Q: The target is the cell division protein BolA from Acidithiobacillaceae: MSKTLLEKALREALTPELLEVRDRTEAHAGHSGASEGGHYELTVVSRRFEGLSALDRHRLVYDVSARIPHIHALAIRAWTPDEHAQRAARRSTGRSRPVVL

The starting nanobody is: EVQLVESGGGVVQPGGSLRLSCAASGFTVSNSYLYWYRQAAGIERELIASILGPGRIYYVKSVKGRFTISRDNSENTMYLQMNSLRAEDTGLYYCAKAGDDIMPIGGPFDDLMAYWGQGTLVTVSS

This is the structural model for those sequences.
């Protein structure tokens, strides 16, 4: 339920070329925060991020997401389409692991 | 090269206070996503506080009102002021930085941390 509302809000606000919302709530079920709401990992690819710093992009995504009830934790990736295409090209040239960490 | 070095741990009595420092190099703390974690013996590391970019601060319920996270941009250092310490606050305290492309908010996202300090030990004993 919160995942669907989050996806809708992000699509409306940011018109993303790509939106992935990964639910991590079960991975955190044993932690003190798990009972307080959902845990999501977001990947948002949008032209709205062009010209923005990483901090400004993350703020924009967070401000949209914070309106949705029952979200306890978020991990946010925010890329322009060009940046996402560059990462996809690097994976196709032999890198076996994502750059994320 | 990113490095994080914790200091300021020690032995205190219940009700006491400590201030931990996390000295950073290889990046600027003023616009970074930085985190305090702790680990008690036999337990997984847990997030306790974070400071995210220019102004967002998060605390877990167990420390909210007792611990204060801050930073000093001129010293390139993050701090954790710990007041009203309890026996259950005993543990190894780490500062951490997420990878460049991701901002974890709330917790726990320890698997998304790219850099960890070595830790500083806090012991609260009567």
């Amino acid at each position: 339920m919160s995942k669907t509302l989050l996806e809708k809000a992000l699509r409306e606000a940011l018109t993303p070329e790509l939106l992935e919302v990964r639910d991590r709530t079960e991975a955190h079920a044993g932690h003190s925060g798990a009972s307080e709401g959902g845990h999501y990992e977001l990947t948002v690819v949008s032209r709205r991020f062009e010209g923005l710093s990483a901090l400004d992009r993350h703020r924009l995504v967070y401000d949209v997401s914070a309106r949705i009830p029952h979200i306890h934790a978020l991990a946010i990736r925010a890329w322009t389409p060009d940046e996402h295409a560059q990462r996809a090209a690097r994976r196709s040239t032999g890198r076996s692991r994502p750059v994320v960490l | 090269e990113v490095q994080l070095v914790e200091s300021g741990g020690g032995v205190v009595q219940p009700g006491g206070s400590l201030r931990l420092s996390c000295a950073a190099s290889g990046f600027t703390v003023s616009n970074s996503y930085l985190y305090w974690y702790r680990q008690a013996a036999g337990i997984e590391r847990e997030l306790i506080a974070s400071i995210l970019g220019p102004g967002r601060i998060y605390y877990v319920k167990s420390v909210k009102g007792r611990f204060t996270i801050s930073r000093d941009n001129s010293e390139n250092t993050m701090y954790l002021q710990m007041n009203s310490l309890r026996a259950e606050d005993t543990g190894l305290y780490y500062c951490a930085k997420a990878g460049d492309d991701i901002m974890p908010i709330g917790g726990p996202f320890d698997d998304l941390m790219a850099y960890w300090g070595q830790g500083t030990l806090v012991t609260v004993s009567s």

A: All structures here, and all verdicts on binding, are computed rather than measured.

Q: Numbering each chain sequentially, binder Ile102 lies in CDR3, against target Ala75 and Arg77. In which direction does I102L push binding?

A: Downward, in the prediction, so the starting design remains our reference. Leucine keeps both contacts, but binder Pro108 loses its backbone hydrogen bond to target His28 and its contact with His31. The different branching may shift the loop.

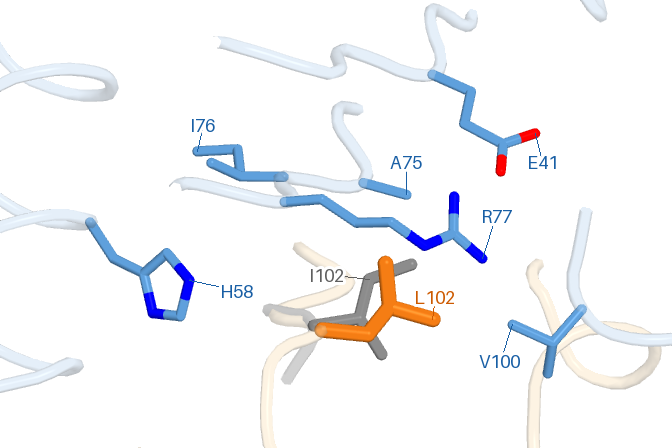
I102L near target Ala75 and Arg77, with the old side chain gray, the new one orange and target residues blue. These views use one predicted model apiece and draw its polar contacts as dashes; the description keeps to bonds found in a majority of the models.

Q: Met103 in CDR3 rests on target His58 and pairs its backbone with that of Ile76. Does M103P make a weaker binder?

A: Yes, a far weaker one is predicted, with no reliable placement on the target. Proline lacks an amide hydrogen and restricts the backbone, which probably spoils pairing with the target strand.

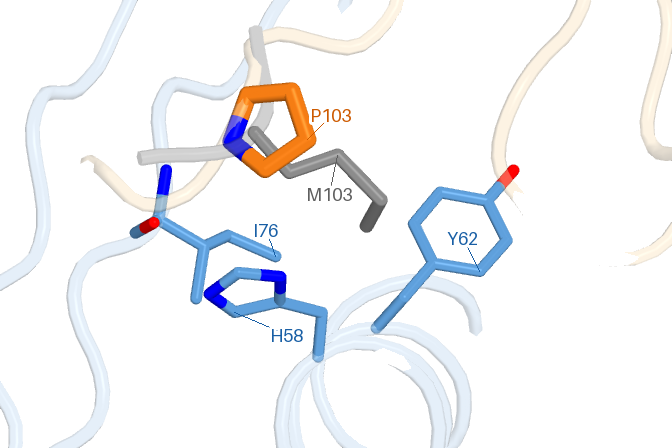
M103P laid onto the earlier design's pose, beside target His58, Tyr62 and Ile76.

Q: Tyr33 in CDR1 lies against the target's helical Leu55 and His58, hydrogen bonding to the latter. Is Y33Q an upgrade?

A: No, a predicted downgrade, and its binding position is uncertain. Glutamine can form hydrogen bonds, but probably cannot replace the broad ring against the helix.

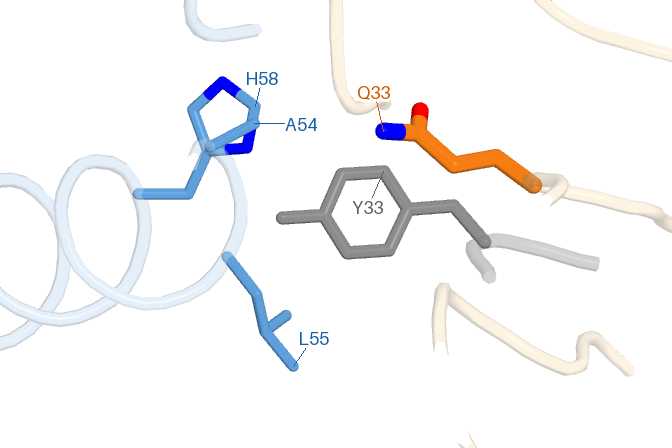
Y33Q beside target Ala54, Leu55 and His58.

Q: Asp110 in CDR3 has no consistent target contact. Would swapping the reference for the D110T candidate improve binding?

A: Yes, an improvement is predicted, and it becomes the reference. Threonine makes no lasting contact either, and binder Pro108 loses its hydrogen bond to target His28, so the contacts do not explain the gain.

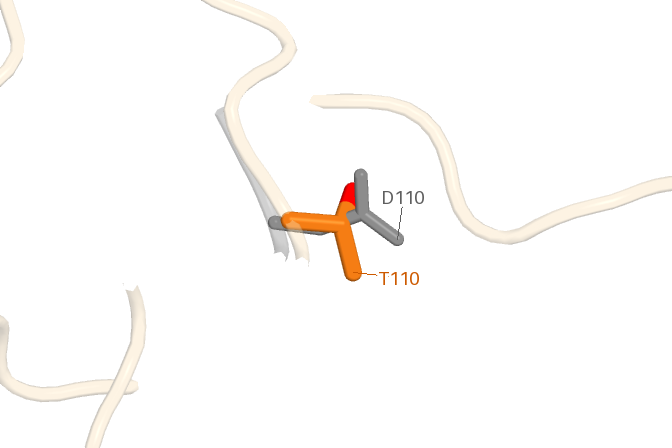
D110T, with no target residue close enough to draw.

Q: Binder Tyr33 meets target Leu55 and His58, while Arg56 in CDR2 touches target Tyr62 and forms a salt bridge with Asp63. Phe109 in CDR3 covers target Arg24, His28 and Ala73 through Ala75. Which way does Y33F/R56Y/F109P push binding?

A: Sharply downward, by prediction, with no dependable pose. The candidate gives up a hydroxyl, a charge and a well-surrounded ring together, so no single substitution can be blamed.

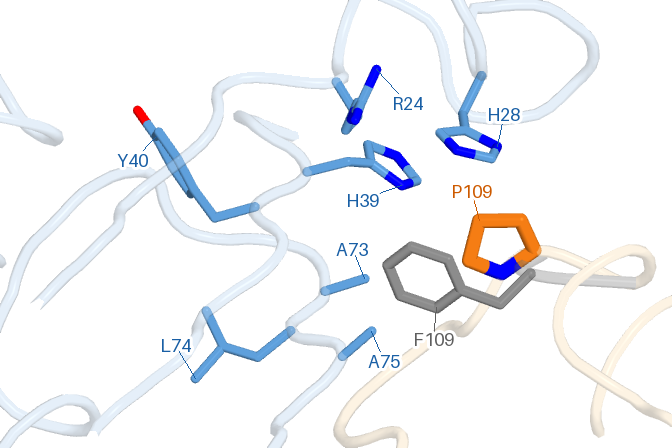
F109P near target Arg24, His28 and Ala73 through Ala75.

Q: Tyr58 in the binder's CDR2 only grazes target His72. Can you tell me whether Y58R weakens binding?

A: It is predicted to be about equivalent, so the reference stays. Arginine hydrogen bonds to target Tyr62, but the cost of ordering a flexible side chain may offset that.

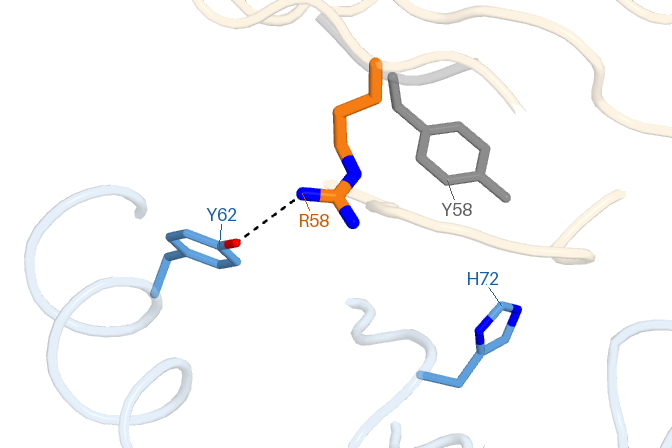
Y58R beside target Tyr62 and His72.

Q: Binder Gly106 in CDR3 brushes target His72 and Ala73, while binder Tyr33 and Phe109 hold their patches around target His58 and Ala73. Is Y33S/G106A/F109N an upgrade?

A: No, a large computed downgrade, without a convincing bound arrangement. Replacing two aromatic rings with small polar groups plausibly removes much of the packing, though the glycine substitution may contribute.

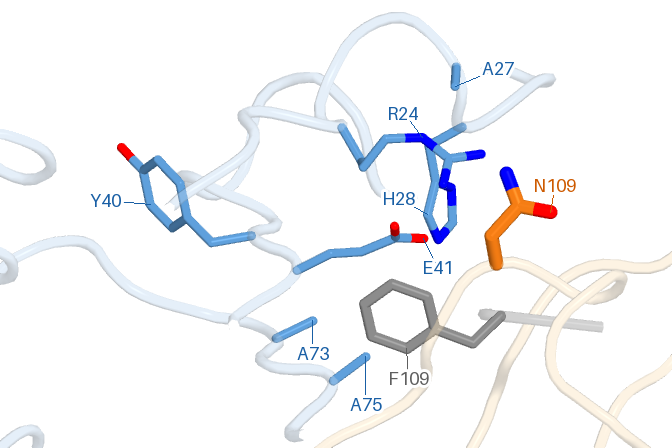
F109N near target Arg24, His28, Ala73 and Ala75.

Q: Leu52 in CDR2 makes no regular contact with the target. Would switching to L52Y improve on the reference?

A: No, it is a predicted setback. Tyrosine finds no steady partner, and binder Tyr33 loses its packing and hydrogen bond with target His58, which binder Ile105 now touches. The larger ring may disturb neighbouring binder residues.

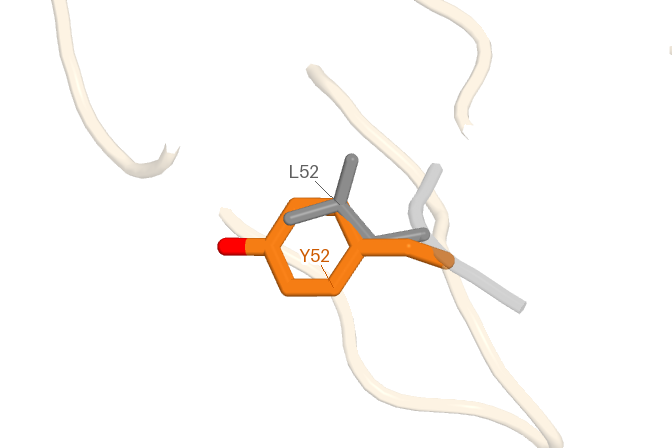
L52Y, with no target residue near enough to show.

Q: Gly107 in CDR3 lightly touches target His28, His39 and Ala73. Where does G107F send binding?

A: Far downward in the prediction, and no trustworthy pose emerges. The loop may have no room for a ring here, or may need backbone angles that favor glycine.

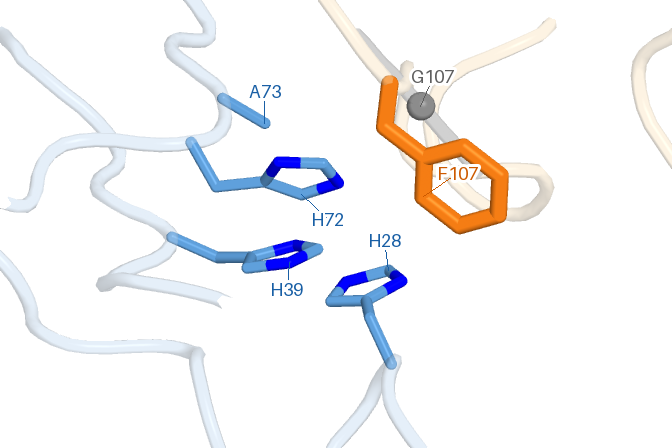
G107F among target His28, His39, His72 and Ala73.

Q: Asn31 in CDR1 has no stable target contact, binder Arg56 meets target Tyr62 and Asp63, and binder Tyr58 skims target His72. Does N31G/R56W/Y58R make a weaker binder?

A: Not weaker; it is predicted to be stronger, and all three substitutions enter the reference. Binder Gly31 stays out of contact, Trp56 lies across target Leu55, Arg59 and Tyr62, and binder Arg58 hydrogen bonds to that tyrosine. Binder Pro54 loses its packing against target Leu55. Covering the helix with a broad ring may outweigh the lost salt bridge, although tryptophan's contribution is not isolated.

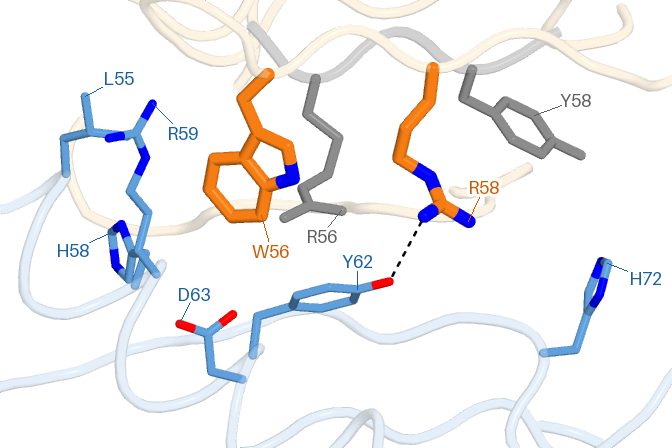
R56W and Y58R near target Leu55, Arg59, Tyr62 and Asp63.

Q: Binder Leu52 now grazes target Leu55, the backbone of Pro54 in CDR2 hydrogen bonds to target Arg59, and Ala98 in CDR3 has no persistent contact. Is L52I/P54E/A98P an upgrade?

A: More of a sidegrade, as modelled, and it is not kept. Binder Ile52 and Glu54 only brush target Leu55, and binder Pro98 stays clear. Binder Gly107 gains a hydrogen bond to target His39 and binder Phe109 reaches target His28, while binder Ile105 loses packing against target Leu74. Gains and losses may cancel.

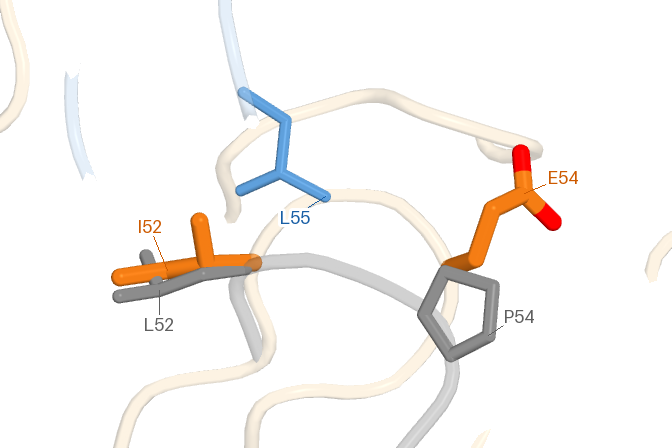
P54E and L52I near target Leu55, with the old binder laid onto the new pose.

Q: In CDR3, Asp101 touches target Trp79 and forms a salt bridge with Arg87. Binder Ile105 meets target Tyr62 and Leu74, pairing backbones with the latter, and binder Phe109 covers target Arg24 and Ala73 through Ala75. Would adopting D101Y/I105Y/F109I improve binding?

A: No, a major setback is predicted, with no settled pose. Losing the ring at 109 is a plausible cause, but the two added tyrosines cannot be ruled out.

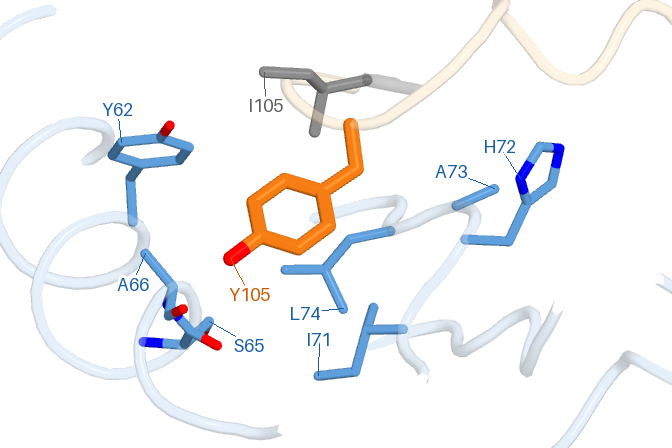
I105Y near target Tyr62, His72 and Leu74.

Q: Binder Met103 still contacts target His58 and pairs with the Ile76 backbone. In which direction does M103S push binding?

A: Steeply downward, in the prediction. Serine retains both interactions, while binder Ile105 loses packing against target Leu74. Backbone pairing is apparently insufficient: methionine's long, nonpolar side chain probably fills space that serine cannot.

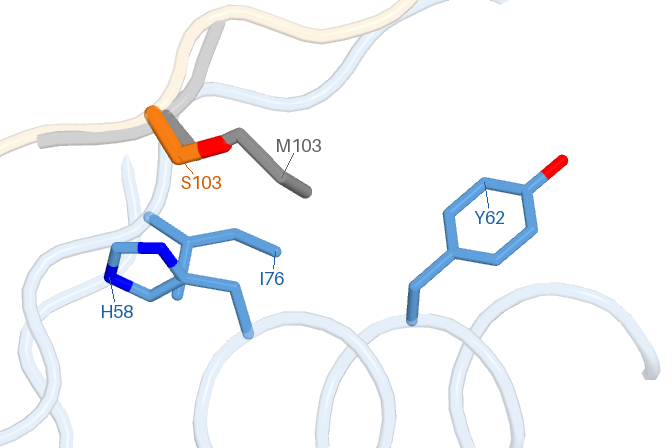
M103S beside target His58, Tyr62 and Ile76.

Q: Binder Tyr33 and Trp56 together cover target Leu55, His58, Arg59 and Tyr62, and binder Ile105 meets target Tyr62 and Leu74. Is Y33S/W56D/I105Y a weaker binder?

A: Yes, it is expected to be much weaker. Binder Ser33 and Asp56 lose touch with the target. Binder Tyr105 keeps the backbone pairing and contacts target His58, Tyr62 and Ile76, and binder Gly107 gains a hydrogen bond to target His39. These gains seemingly cannot replace two rings on the helix.

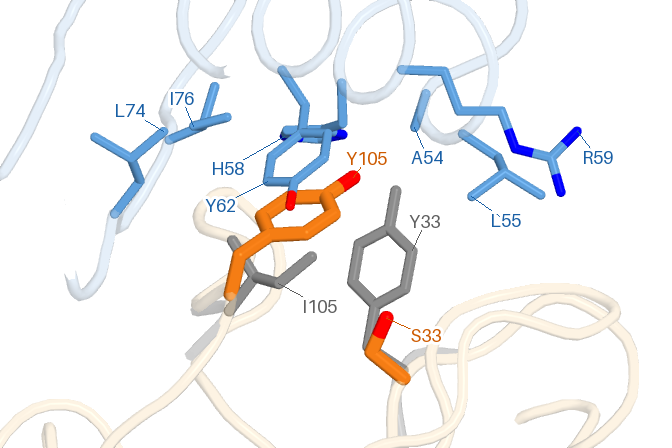
I105Y and Y33S near target Leu55, His58, Tyr62 and Ile76.

Q: Binder Asp101 sits against target Trp79 and pairs its charge with Arg87. Is D101S an upgrade?

A: No, a predicted sidegrade, so aspartate stays. Serine keeps the contact with target Trp79 without the salt bridge, suggesting that this charge pair adds little.

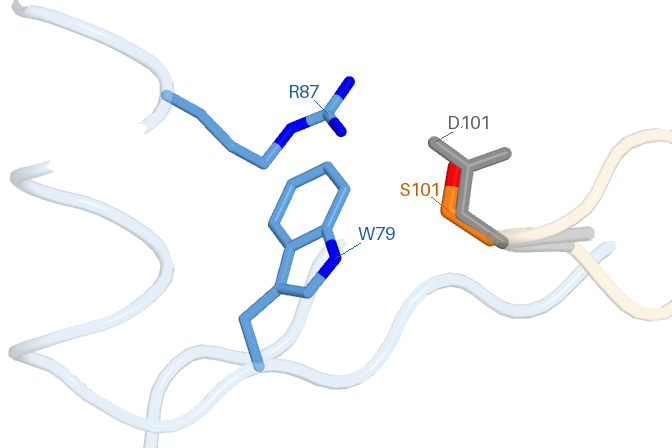
D101S beside target Trp79 and Arg87.

Q: Pro104 in CDR3 makes only glancing contact with target Leu74 and Ala75. Would trading the reference for P104I improve binding?

A: Yes, a computed improvement, and it is carried forward. Isoleucine nestles against target Ala75. Binder Asp101 gains hydrogen bonds to target His58 and Trp79, and binder Gly107 to target His39, though binder Ile105 loses packing against target Leu74. A beta-branched residue probably suits this strand-like stretch better than proline does.

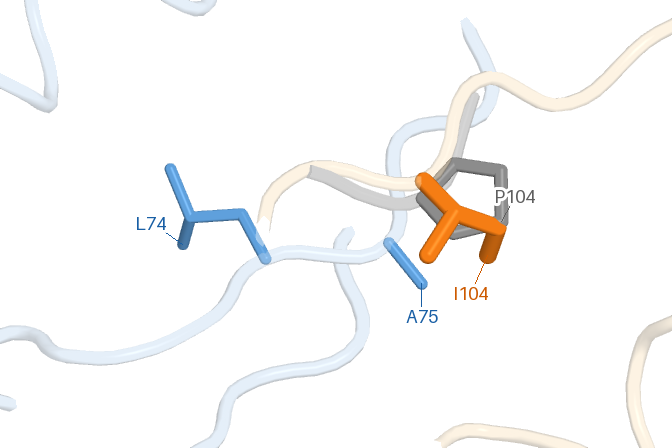
P104I beside target Leu74 and Ala75.

Q: Binder Ile105 leans on target Tyr62 and pairs with the Leu74 backbone. Which way does I105W move binding?

A: Predicted binding stays about where it is, so the reference keeps isoleucine. Tryptophan preserves both interactions, while binder Arg58 moves its hydrogen bond from target Tyr62 to the His72 backbone. Extra bulk seems tolerated but unrewarded.

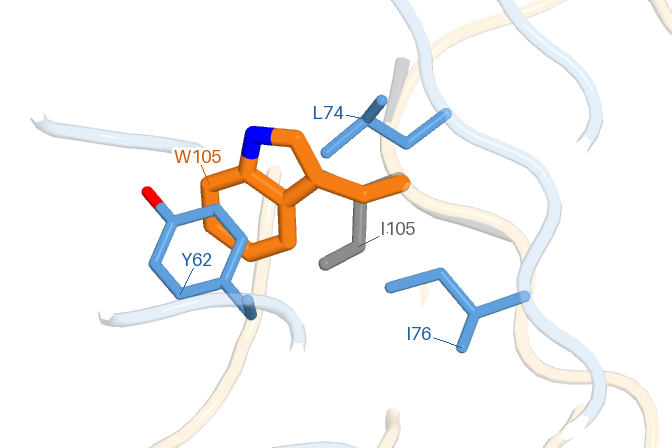
I105W near target Tyr62, Leu74 and Ile76.

Q: Binder Pro54 skims target Leu55 and Arg59, and binder Ile104 touches target Ala75. Binder Phe109 sits among target Arg24, His28, His39 and Ala73 through Ala75. Does P54N/I104Y/F109Q weaken binding?

A: Yes, greatly, according to the prediction. Binder Asn54 has no lasting contact, Tyr104 meets target Leu74 and Ala75, and binder Gln109 holds only target His28. Binder Trp56 also leaves target Leu55, and hydrogen bonds to target Trp79 and His39 disappear. Losing the phenylalanine's broad contact is a likely contributor, though it is not isolated.

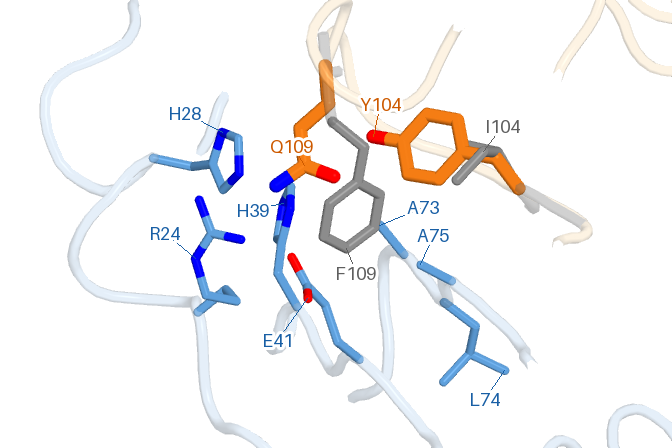
F109Q and I104Y near target Arg24, His28, Leu74 and Ala75.

Q: Which candidate is best overall?

A: The one carrying N31G/R56W/Y58R/P104I/D110T, with a confidently modelled interface and far better predicted binding than the start: EVQLVESGGGVVQPGGSLRLSCAASGFTVSGSYLYWYRQAAGIERELIASILGPGWIRYVKSVKGRFTISRDNSENTMYLQMNSLRAEDTGLYYCAKAGDDIMIIGGPFTDLMAYWGQGTLVTVSS

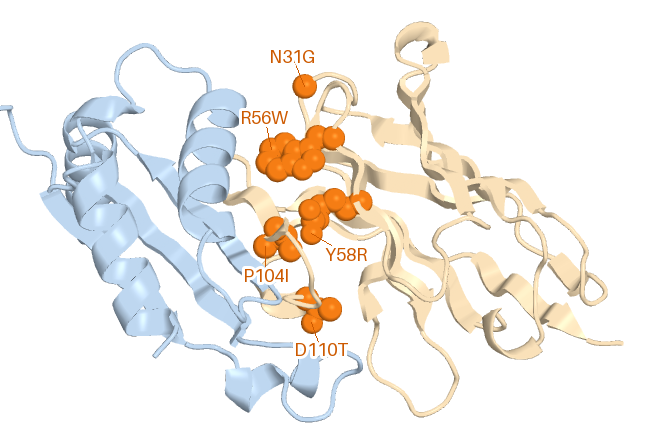
The final complex, with the target pale blue, the binder pale orange and side chains that differ from the start as orange spheres.

Q: What does this target want from a binder?

A: The predictions favor a CDR3 that pairs its backbone with target Leu74 and Ile76 and carries nonpolar side chains along that strand. On the binder, that means isoleucine over leucine at 102, methionine at 103, isoleucine over proline at 104, and isoleucine or tryptophan at 105. Further along, they favor glycine at 107 and, for unclear reasons, threonine at 110. Every candidate lacking Phe109 fares far worse, although each carries other substitutions too.

Against the target helix from Leu55 to Tyr62, they favor aromatic rings: binder Tyr33, and Trp56 in the company of Gly31 and Arg58. Salt bridges to target Asp63 and Arg87 appear dispensable. On the binder, the predictions argue against proline or serine at 103, bulky rings at 52 or 107, and trading the interface's aromatic residues for smaller polar ones.